A small, mostly nonpolar patch edged with polar and charged groups poses an awkward chemical problem: a binder has to cover the greasy part closely without leaving the polar rim short of partners. Here the patch lay on an anti-sigma factor antagonist from Pseudonocardiaceae, and the binder was a 117-residue nanobody.

Target sequence: MTDGNEPPTTRISDSPGSSTVHVELVSNDEGRITLCGEIDHGVAPQLDDALDQLLAEGADRLVVDFQRLSFFDSACISALVRAHARVTERGGTVKLVNVDQYAHRVLQISGLLPLFDIEPET

Starting nanobody: QLQLVESGGGLVQAGGSLRLSCTASGSSYLMGWFRQGPGKEREFVASILVSTGRTYYVDSVKGRFTISRDNAKNTLYLQMNSLKSEDTAVYYCAAMTIINGDFSQHWGKGTRVTVSS

Here is the predicted structure of the unmutated complex.
Amino acid sequence: MTDGNEPPTTRISDSPGSSTVHVELVSNDEGRITLCGEIDHGVAPQLDDALDQLLAEGADRLVVDFQRLSFFDSACISALVRAHARVTERGGTVKLVNVDQYAHRVLQISGLLPLFDIEPET
Amino acid sequence: QLQLVESGGGLVQAGGSLRLSCTASGSSYLMGWFRQGPGKEREFVASILVSTGRTYYVDSVKGRFTISRDNAKNTLYLQMNSLKSEDTAVYYCAAMTIINGDFSQHWGKGTRVTVSS
Repeated sequence: MTDGNEPPTTRISDSPGSSTVHVELVSNDEGRITLCGEIDHGVAPQLDDALDQLLAEGADRLVVDFQRLSFFDSACISALVRAHARVTERGGTVKLVNVDQYAHRVLQISGLLPLFDIEPET
Repeated sequence: QLQLVESGGGLVQAGGSLRLSCTASGSSYLMGWFRQGPGKEREFVASILVSTGRTYYVDSVKGRFTISRDNAKNTLYLQMNSLKSEDTAVYYCAAMTIINGDFSQHWGKGTRVTVSS
């Protein structure tokens, strides 16, 4: 049920800035994935790769940080759903932090809020 | 192929209650209710994560509507209390499945709810 709720596509990209996904193992049990810039179909596979790395290291608590996210679309949403499925299959959890008002609304309209533990934004 | 059949819609006076049901032919990852009022776009109402029972509601229905699920019967419910005229809509059951990393949305045909003053 997403045919009327397409992500915004009207953003001015800064050519020197890169859109990327950063990964960090914060502790033996906790990994952090930071979404930077515009996460579209060309970048969203990096989220899958980052999760592969964290799961191989034994993380079972995933934190996805939206602080540096400027844009995301259905490819990013699909990657987040995949991440939730893979993490919870192992008994783990997924938390989204620094989720701004627009990202929260996109997740709400898509009906996806029950998947995630969402930390209040700034 | 997942099939969703809604029931329980009807005409009710403002302040009244209705319970909607949605029977699914198989399992799903996430289930929810959406609605489409006259001349409006379809909007999210409530959802429930099948594995944990965790729920979310749009603000306009919090405290009045309750989503729940009977796992044994693959049946989703929406208990609607303190109904208002703005709740008049066709209510759609929705389910998401995840197969090999692909999620798909599935929709019922809808059930009509009319709240009269």

Every structure and every effect on binding below came from a computational prediction, and none was measured. Residues are numbered sequentially along each chain, without an antibody numbering scheme.

The site was largely helical. On the target, Val81, Leu112, Leu113, Pro114 and Leu115 supplied much of the nonpolar surface, with Ser78, Arg82, His84, Gln108 and Asp117 as polar neighbours. Each candidate was built on the best design so far, which I call the baseline, and compared with it. Replacements were always in the nanobody.

The first candidate changed tyrosine 29 to glutamine, arginine 54 to aspartate, phenylalanine 103 to serine and glutamine 105 to valine. Computationally, it bound far less favorably than the baseline. Tyr29 had rested against target His84, Ala85 and Leu115, hydrogen bonding to His84 and the Ala85 backbone. Arg54 had formed a salt bridge with target Asp117, Phe103 had covered target Ser78 and Val81, and Gln105 had grazed target Ser110. The candidate could not be placed reliably. Losing two aromatic rings and putting an acid near Asp117 were both plausible costs, but their effects could not be separated.

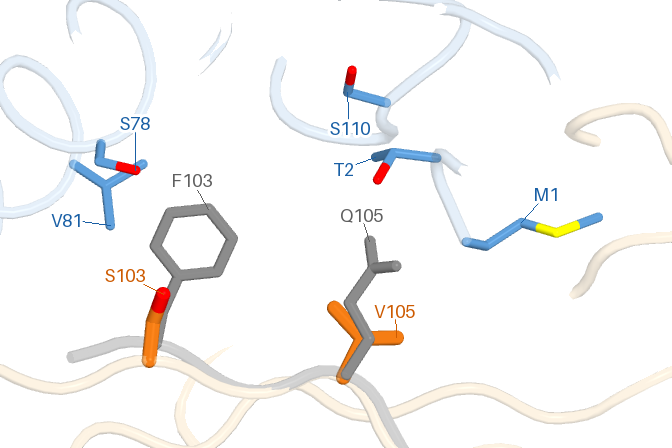
Phenylalanine 103 to serine and glutamine 105 to valine are laid onto the earlier pose near target Ser78, Val81 and Ser110, with old side chains gray, new ones orange and target residues blue. Throughout, dashed lines are the polar contacts of just the one model drawn; the text goes by what most predictions agree on, which may be fewer bonds.

The next entry, methionine 96 to leucine, was a predicted regression from the baseline. Met96 had leaned on target Leu112, and no dependable pose emerged for the leucine version. Both side chains are hydrophobic, so shape may have mattered in this setting, since branched leucine lacks methionine's reach and flexibility.

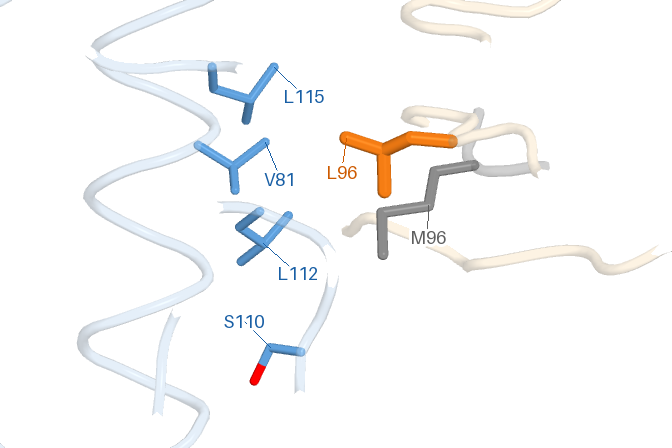
Methionine 96 to leucine is shown with target Val81, Ser110, Leu112 and Leu115.

With tyrosine 56 to leucine, predicted binding weakened sharply. The tyrosine had lain against target Leu113 and Pro114, whereas the leucine's contacts were uncertain. An aromatic ring offers a broad, flat face that suits a proline ring, and a smaller aliphatic group probably could not stand in for it.

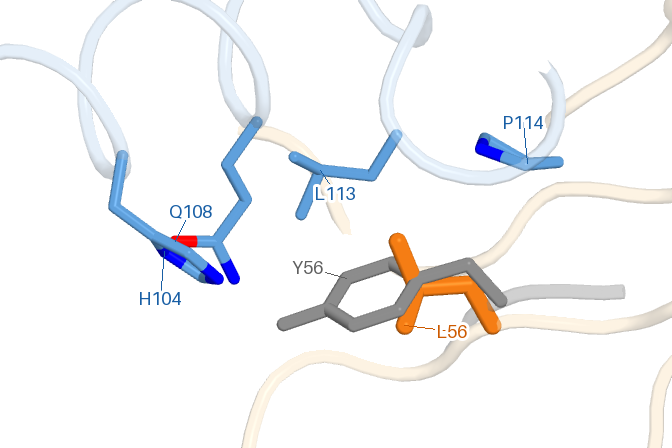
Tyrosine 56 to leucine is shown with target His104, Gln108, Leu113 and Pro114.

Modelled binding strength for the serine 47 to leucine candidate seemed lower than for the baseline. Ser47 had hydrogen bonded to the backbone of target Gly111 while sitting against target Pro114. Leucine has no hydroxyl to make that bond and needs more room, a likely explanation, although there was no trustworthy pose to check it against.

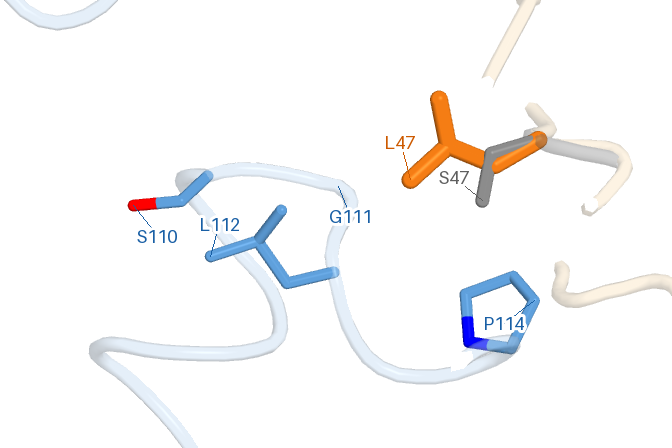
Serine 47 to leucine is laid onto the earlier pose beside target Ser110, Gly111, Leu112 and Pro114.

In the candidate combining tyrosine 29 to asparagine, isoleucine 48 to threonine, arginine 54 to phenylalanine and glutamine 105 to leucine, the computed association with the target was far weaker than in the baseline. Ile48 and Gln105 had only brushed target Pro114 and Ser110, respectively, so the more substantial contacts at stake belonged to Tyr29 and Arg54. Asparagine offers less surface than tyrosine, and phenylalanine cannot form a salt bridge. With the pose unresolved and four changes together, no single replacement could be blamed.

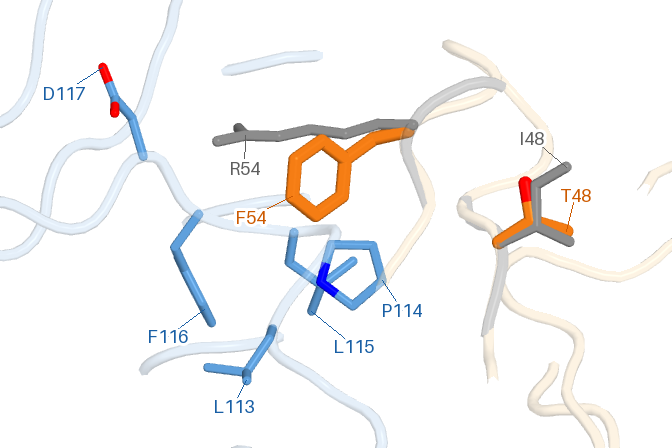
Arginine 54 to phenylalanine and isoleucine 48 to threonine are laid onto the earlier pose along target Leu113 through Asp117.

Changing leucine 30 to methionine left the nanobody a weaker predicted binder. Leu30 had nestled among target Leu112, Pro114 and Leu115, and the new complex was too uncertain to interpret. My inference is that compact, branched leucine fitted this cluster better than a longer, more mobile chain.

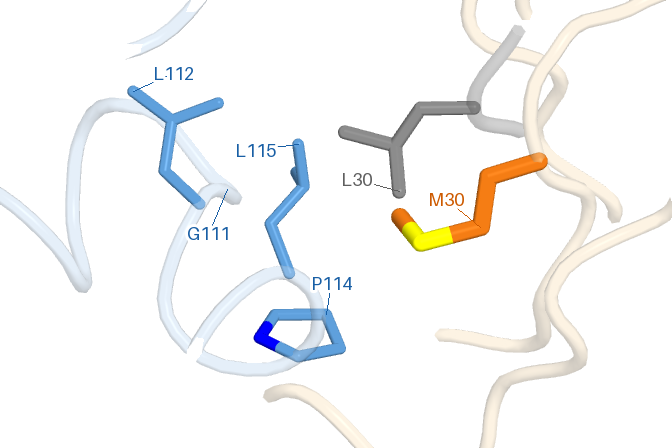
Leucine 30 to methionine is shown with target Gly111, Leu112, Pro114 and Leu115.

Computationally, the binder carrying arginine 54 to leucine bound unfavorably compared with the baseline, which was still the starting design. Besides pairing with target Asp117, Arg54 had packed against target Pro114 and hydrogen bonded to the backbone of target Phe116. The candidate had no reliable placement, but a leucine side chain can make neither polar interaction, which suggested that nonpolar contact alone was insufficient here.

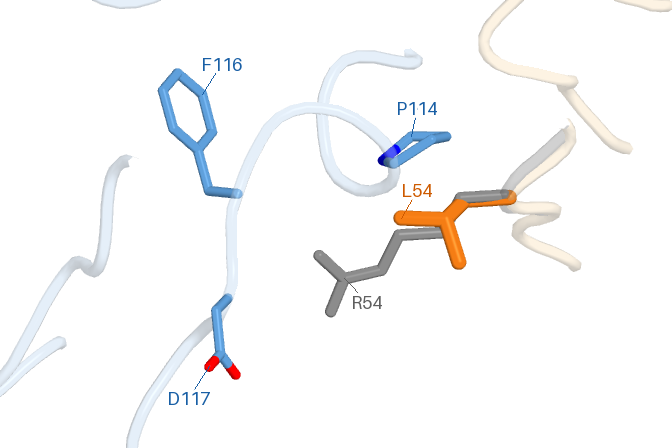
Arginine 54 to leucine is laid onto the earlier pose near target Pro114, Phe116 and Asp117.

The entry with phenylalanine 103 to valine was a large predicted improvement on the baseline. Valine kept the contacts with target Ser78 and Val81. Elsewhere, binder Tyr29 gained contact with Val81, and the backbone of binder Gly101 formed a hydrogen bond to target Arg82. The smaller side chain may have let its loop settle against the helix while still covering the nonpolar surface. This candidate became the baseline.

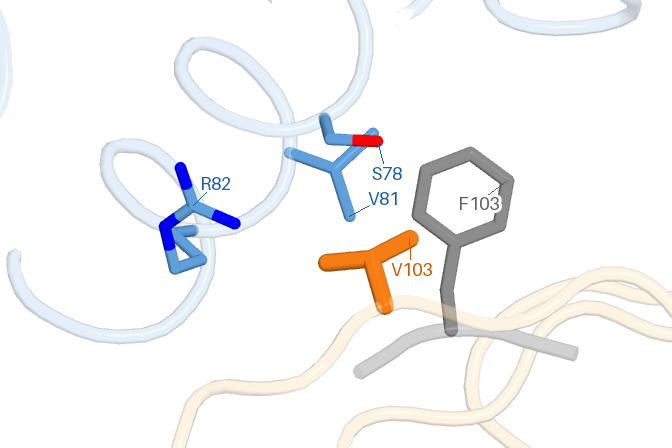
Phenylalanine 103 to valine is shown with target Ser78, Val81 and Arg82.

With leucine 49 to alanine, modelled binding improved. Leucine had touched target His84 and Leu115, while alanine sat against target Pro114 instead. That exchange did not obviously explain the gain. One possibility was relief of crowding near binder Tyr29, which also contacted His84 and Leu115. Ala49 was carried forward alongside Val103.

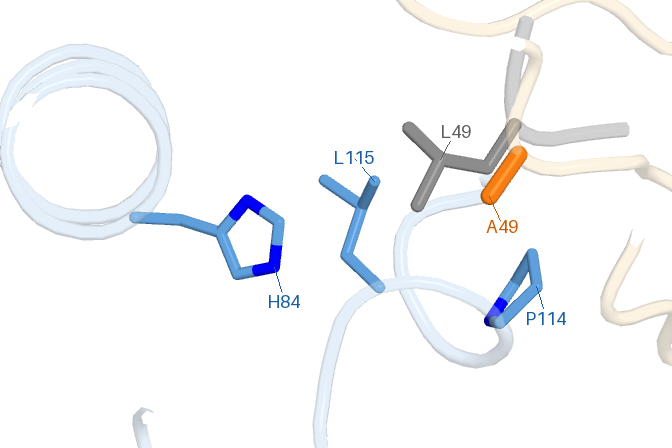
Leucine 49 to alanine is shown with target His84, Pro114 and Leu115.

Predicted binding strength for the glutamine 105 to methionine candidate seemed about level with the baseline. Glutamine had no consistent target contact in that design, and methionine only skimmed target Ser110. The position was probably too peripheral for its polarity to matter much, and the baseline kept Gln105.

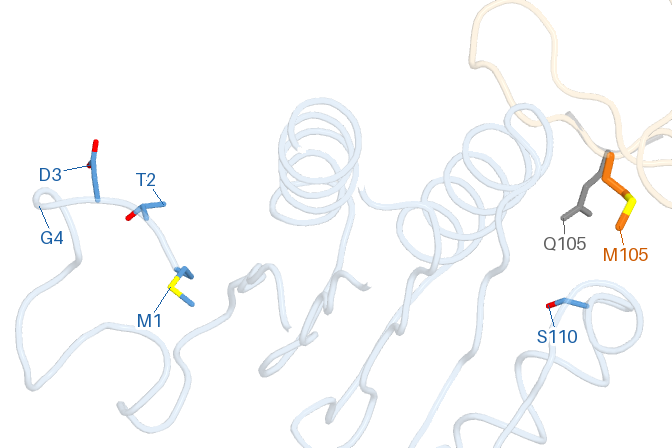
Glutamine 105 to methionine is shown with target Ser110 and Met1 through Gly4.

In the isoleucine 48 to proline candidate, the computed hold on the target was far weaker than in the baseline. Either residue made only glancing contact with target Pro114, but the neighbours changed. Binder Ser47 lost its hydrogen bond and packing with target Gly111, and binder Ala49 came off Pro114. New contacts did not compensate: binder Val50 met target Leu115, and binder Ser51 hydrogen bonded to target His84 and the Leu115 backbone. Proline restricts the backbone and lacks an amide hydrogen, so it probably distorted the strand that presented Ser47. Ile48 stayed.

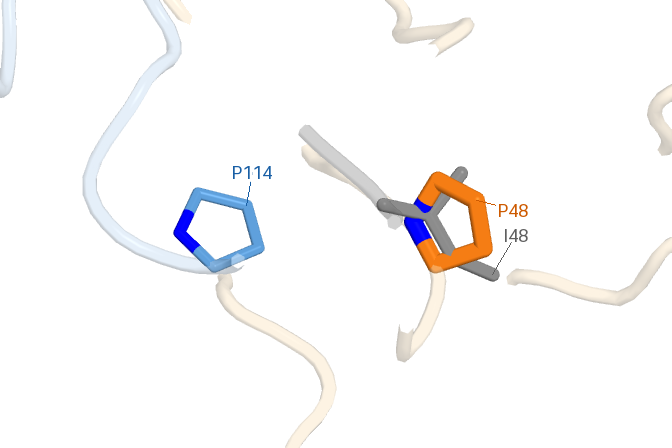
Isoleucine 48 to proline is shown with target Pro114.

Together, tyrosine 29 to leucine, threonine 55 to serine, methionine 96 to leucine and glutamine 105 to methionine left the nanobody a stronger predicted binder. Leu29 gave up tyrosine's hydrogen bonds and only grazed target Val81 and Leu115. Ser55, like threonine, brushed target Pro114. Leu96 kept methionine's contact with Val81 but lost target Leu112, and Met105 lightly touched target Ser110 and Leu112. Meanwhile, binder Leu30 regained packing against Pro114, and binder Arg54 traded its salt bridge with target Asp117 for a hydrogen bond to the Pro114 backbone.

A better fit around Pro114 may have outweighed the losses, but no one replacement could take the credit. Leu96 had been unfavorable alone in the starting design, so either its effect depended on its surroundings or the other changes covered its cost. All four entered the baseline.

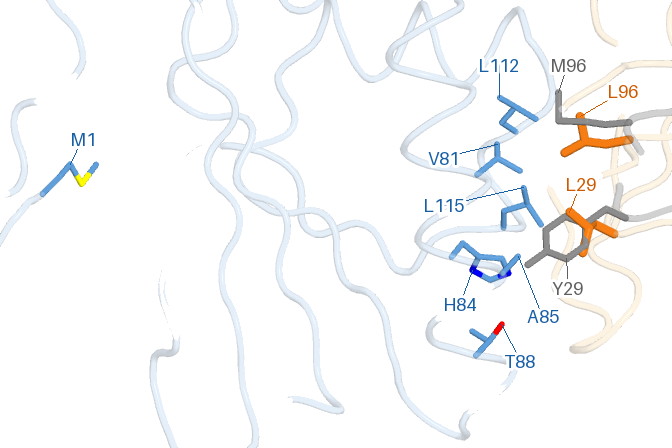
Tyrosine 29 to leucine and methionine 96 to leucine are shown with target residues including Val81, His84, Ala85, Leu112 and Leu115.

Computationally, the binder carrying alanine 49 to leucine bound comparably to the baseline. The restored leucine kept contact with target Pro114 and added target His84, while binder Leu29 settled against target His84 and Leu115. In exchange, binder Leu30 lost target Leu112, and binder Arg54 lost its bond to the Pro114 backbone. Alanine's earlier advantage thus appeared to depend on context, perhaps on the bulky tyrosine at binder position 29. Ala49 was retained.

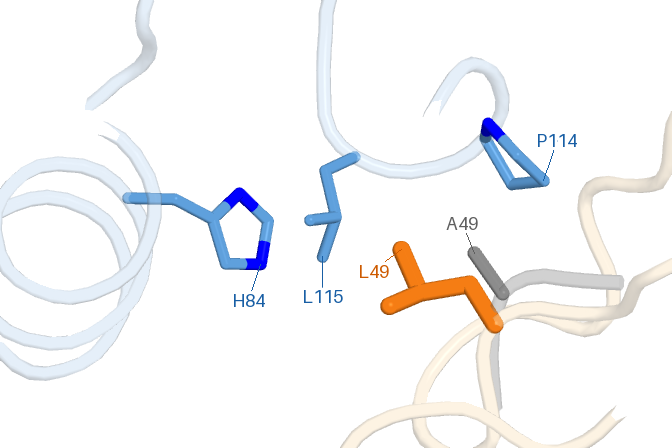
Alanine 49 to leucine is shown with target His84, Pro114 and Leu115.

The entry combining leucine 30 to isoleucine, alanine 49 to tryptophan, tyrosine 56 to arginine and valine 103 to asparagine was a predicted step down from the baseline. The nanobody adopted a different pose. Position 30 left target Leu112, Pro114 and Leu115 for Ile109, and position 49 left Pro114 for target Asp73, Ser74 and Val106. Where Tyr56 had covered target Gln108, Leu113 and Pro114, arginine met Leu112 and hydrogen bonded to the target's Ser110 backbone. Asn103 merely grazed target Arg105, away from Ser78 and Val81. Together, the replacements apparently spoiled the original fit without finding an equal one.

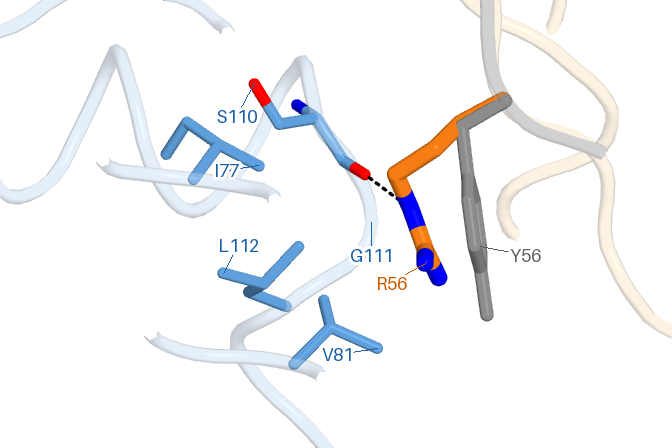
Tyrosine 56 to arginine is shown with the old binder laid onto the new pose, near target Ile77, Val81, Ser110, Gly111 and Leu112.

With glycine 101 to threonine, predicted binding held roughly steady. Both residues hydrogen bonded to target Arg82 through their own backbone, which probably explained why adding a side chain mattered so little. The baseline kept glycine.

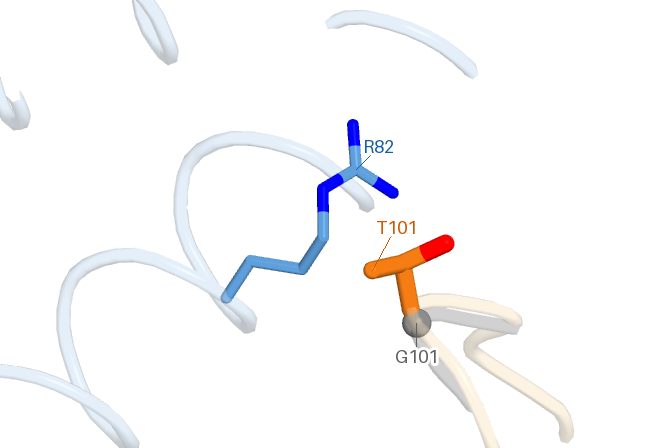
Glycine 101 to threonine is shown with target Arg82.

For the candidate with leucine 30 to methionine, isoleucine 48 to tryptophan, tyrosine 56 to histidine and methionine 105 to alanine, modelled binding strength seemed far lower than for the baseline. No convincing pose was found. Leu30 and Tyr56 had between them covered target Leu112 through Leu115, whereas Ile48 and Met105 had made only marginal contacts. The result agreed with the earlier single replacements at positions 30 and 56, though the bulky tryptophan could also have contributed.

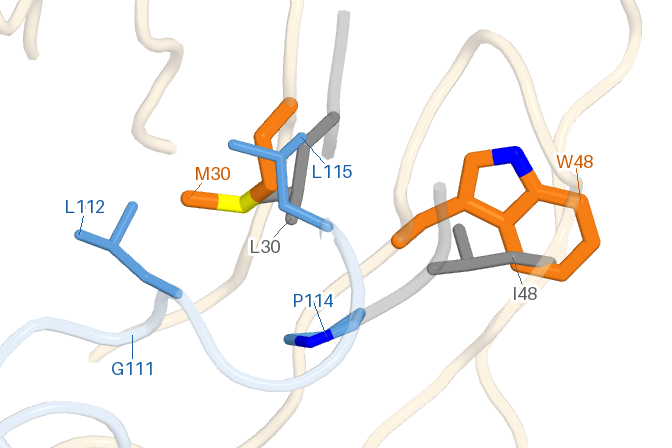
Leucine 30 to methionine and isoleucine 48 to tryptophan are shown with target Gly111, Leu112, Pro114 and Leu115.

The best design overall therefore carried tyrosine 29 to leucine, leucine 49 to alanine, threonine 55 to serine, methionine 96 to leucine, phenylalanine 103 to valine and glutamine 105 to methionine. It was predicted to bind far better than the start, with a confidently modelled interface.

Final nanobody: QLQLVESGGGLVQAGGSLRLSCTASGSSLLMGWFRQGPGKEREFVASIAVSTGRSYYVDSVKGRFTISRDNAKNTLYLQMNSLKSEDTAVYYCAALTIINGDVSMHWGKGTRVTVSS

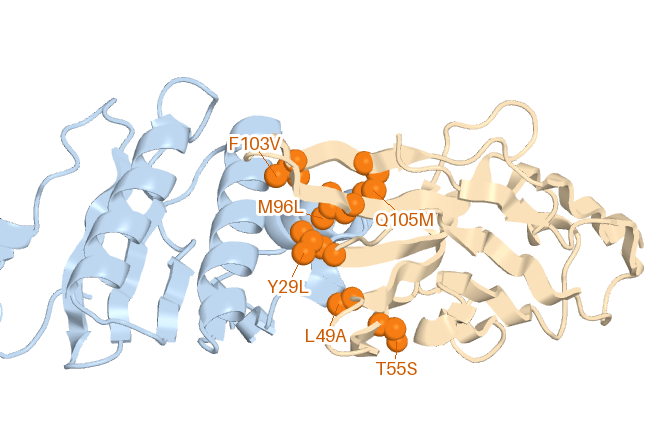
The whole final complex is shown with the target pale blue, the binder pale orange and the side chains that differ from the start as orange spheres.

For this target, the predictions favored close coverage of the stretch around its Pro114. On the binder, that meant a branched leucine at 30, an aromatic tyrosine at 56 and a small serine at 47 to hydrogen bond with the target's Gly111 backbone. Arginine was preferred at 54, where it kept a polar contact even without the salt bridge. Binder Phe34 and Phe44 extended the coverage across target Gln108 to Gly111, though neither was varied. Against target Val81, the favored arrangement was a compact valine at binder position 103, accompanied by Leu96 and Ile98, with the binder backbone at 101 bonding to target Arg82.

Binder positions 101 and 105 tolerated the single replacements tried, and alanine at 49 matched or beat leucine. The predictions argued against proline at 48, a large ring at 103, leucine in place of Ser47, Arg54 or Tyr56, and treating methionine as interchangeable with leucine at 30.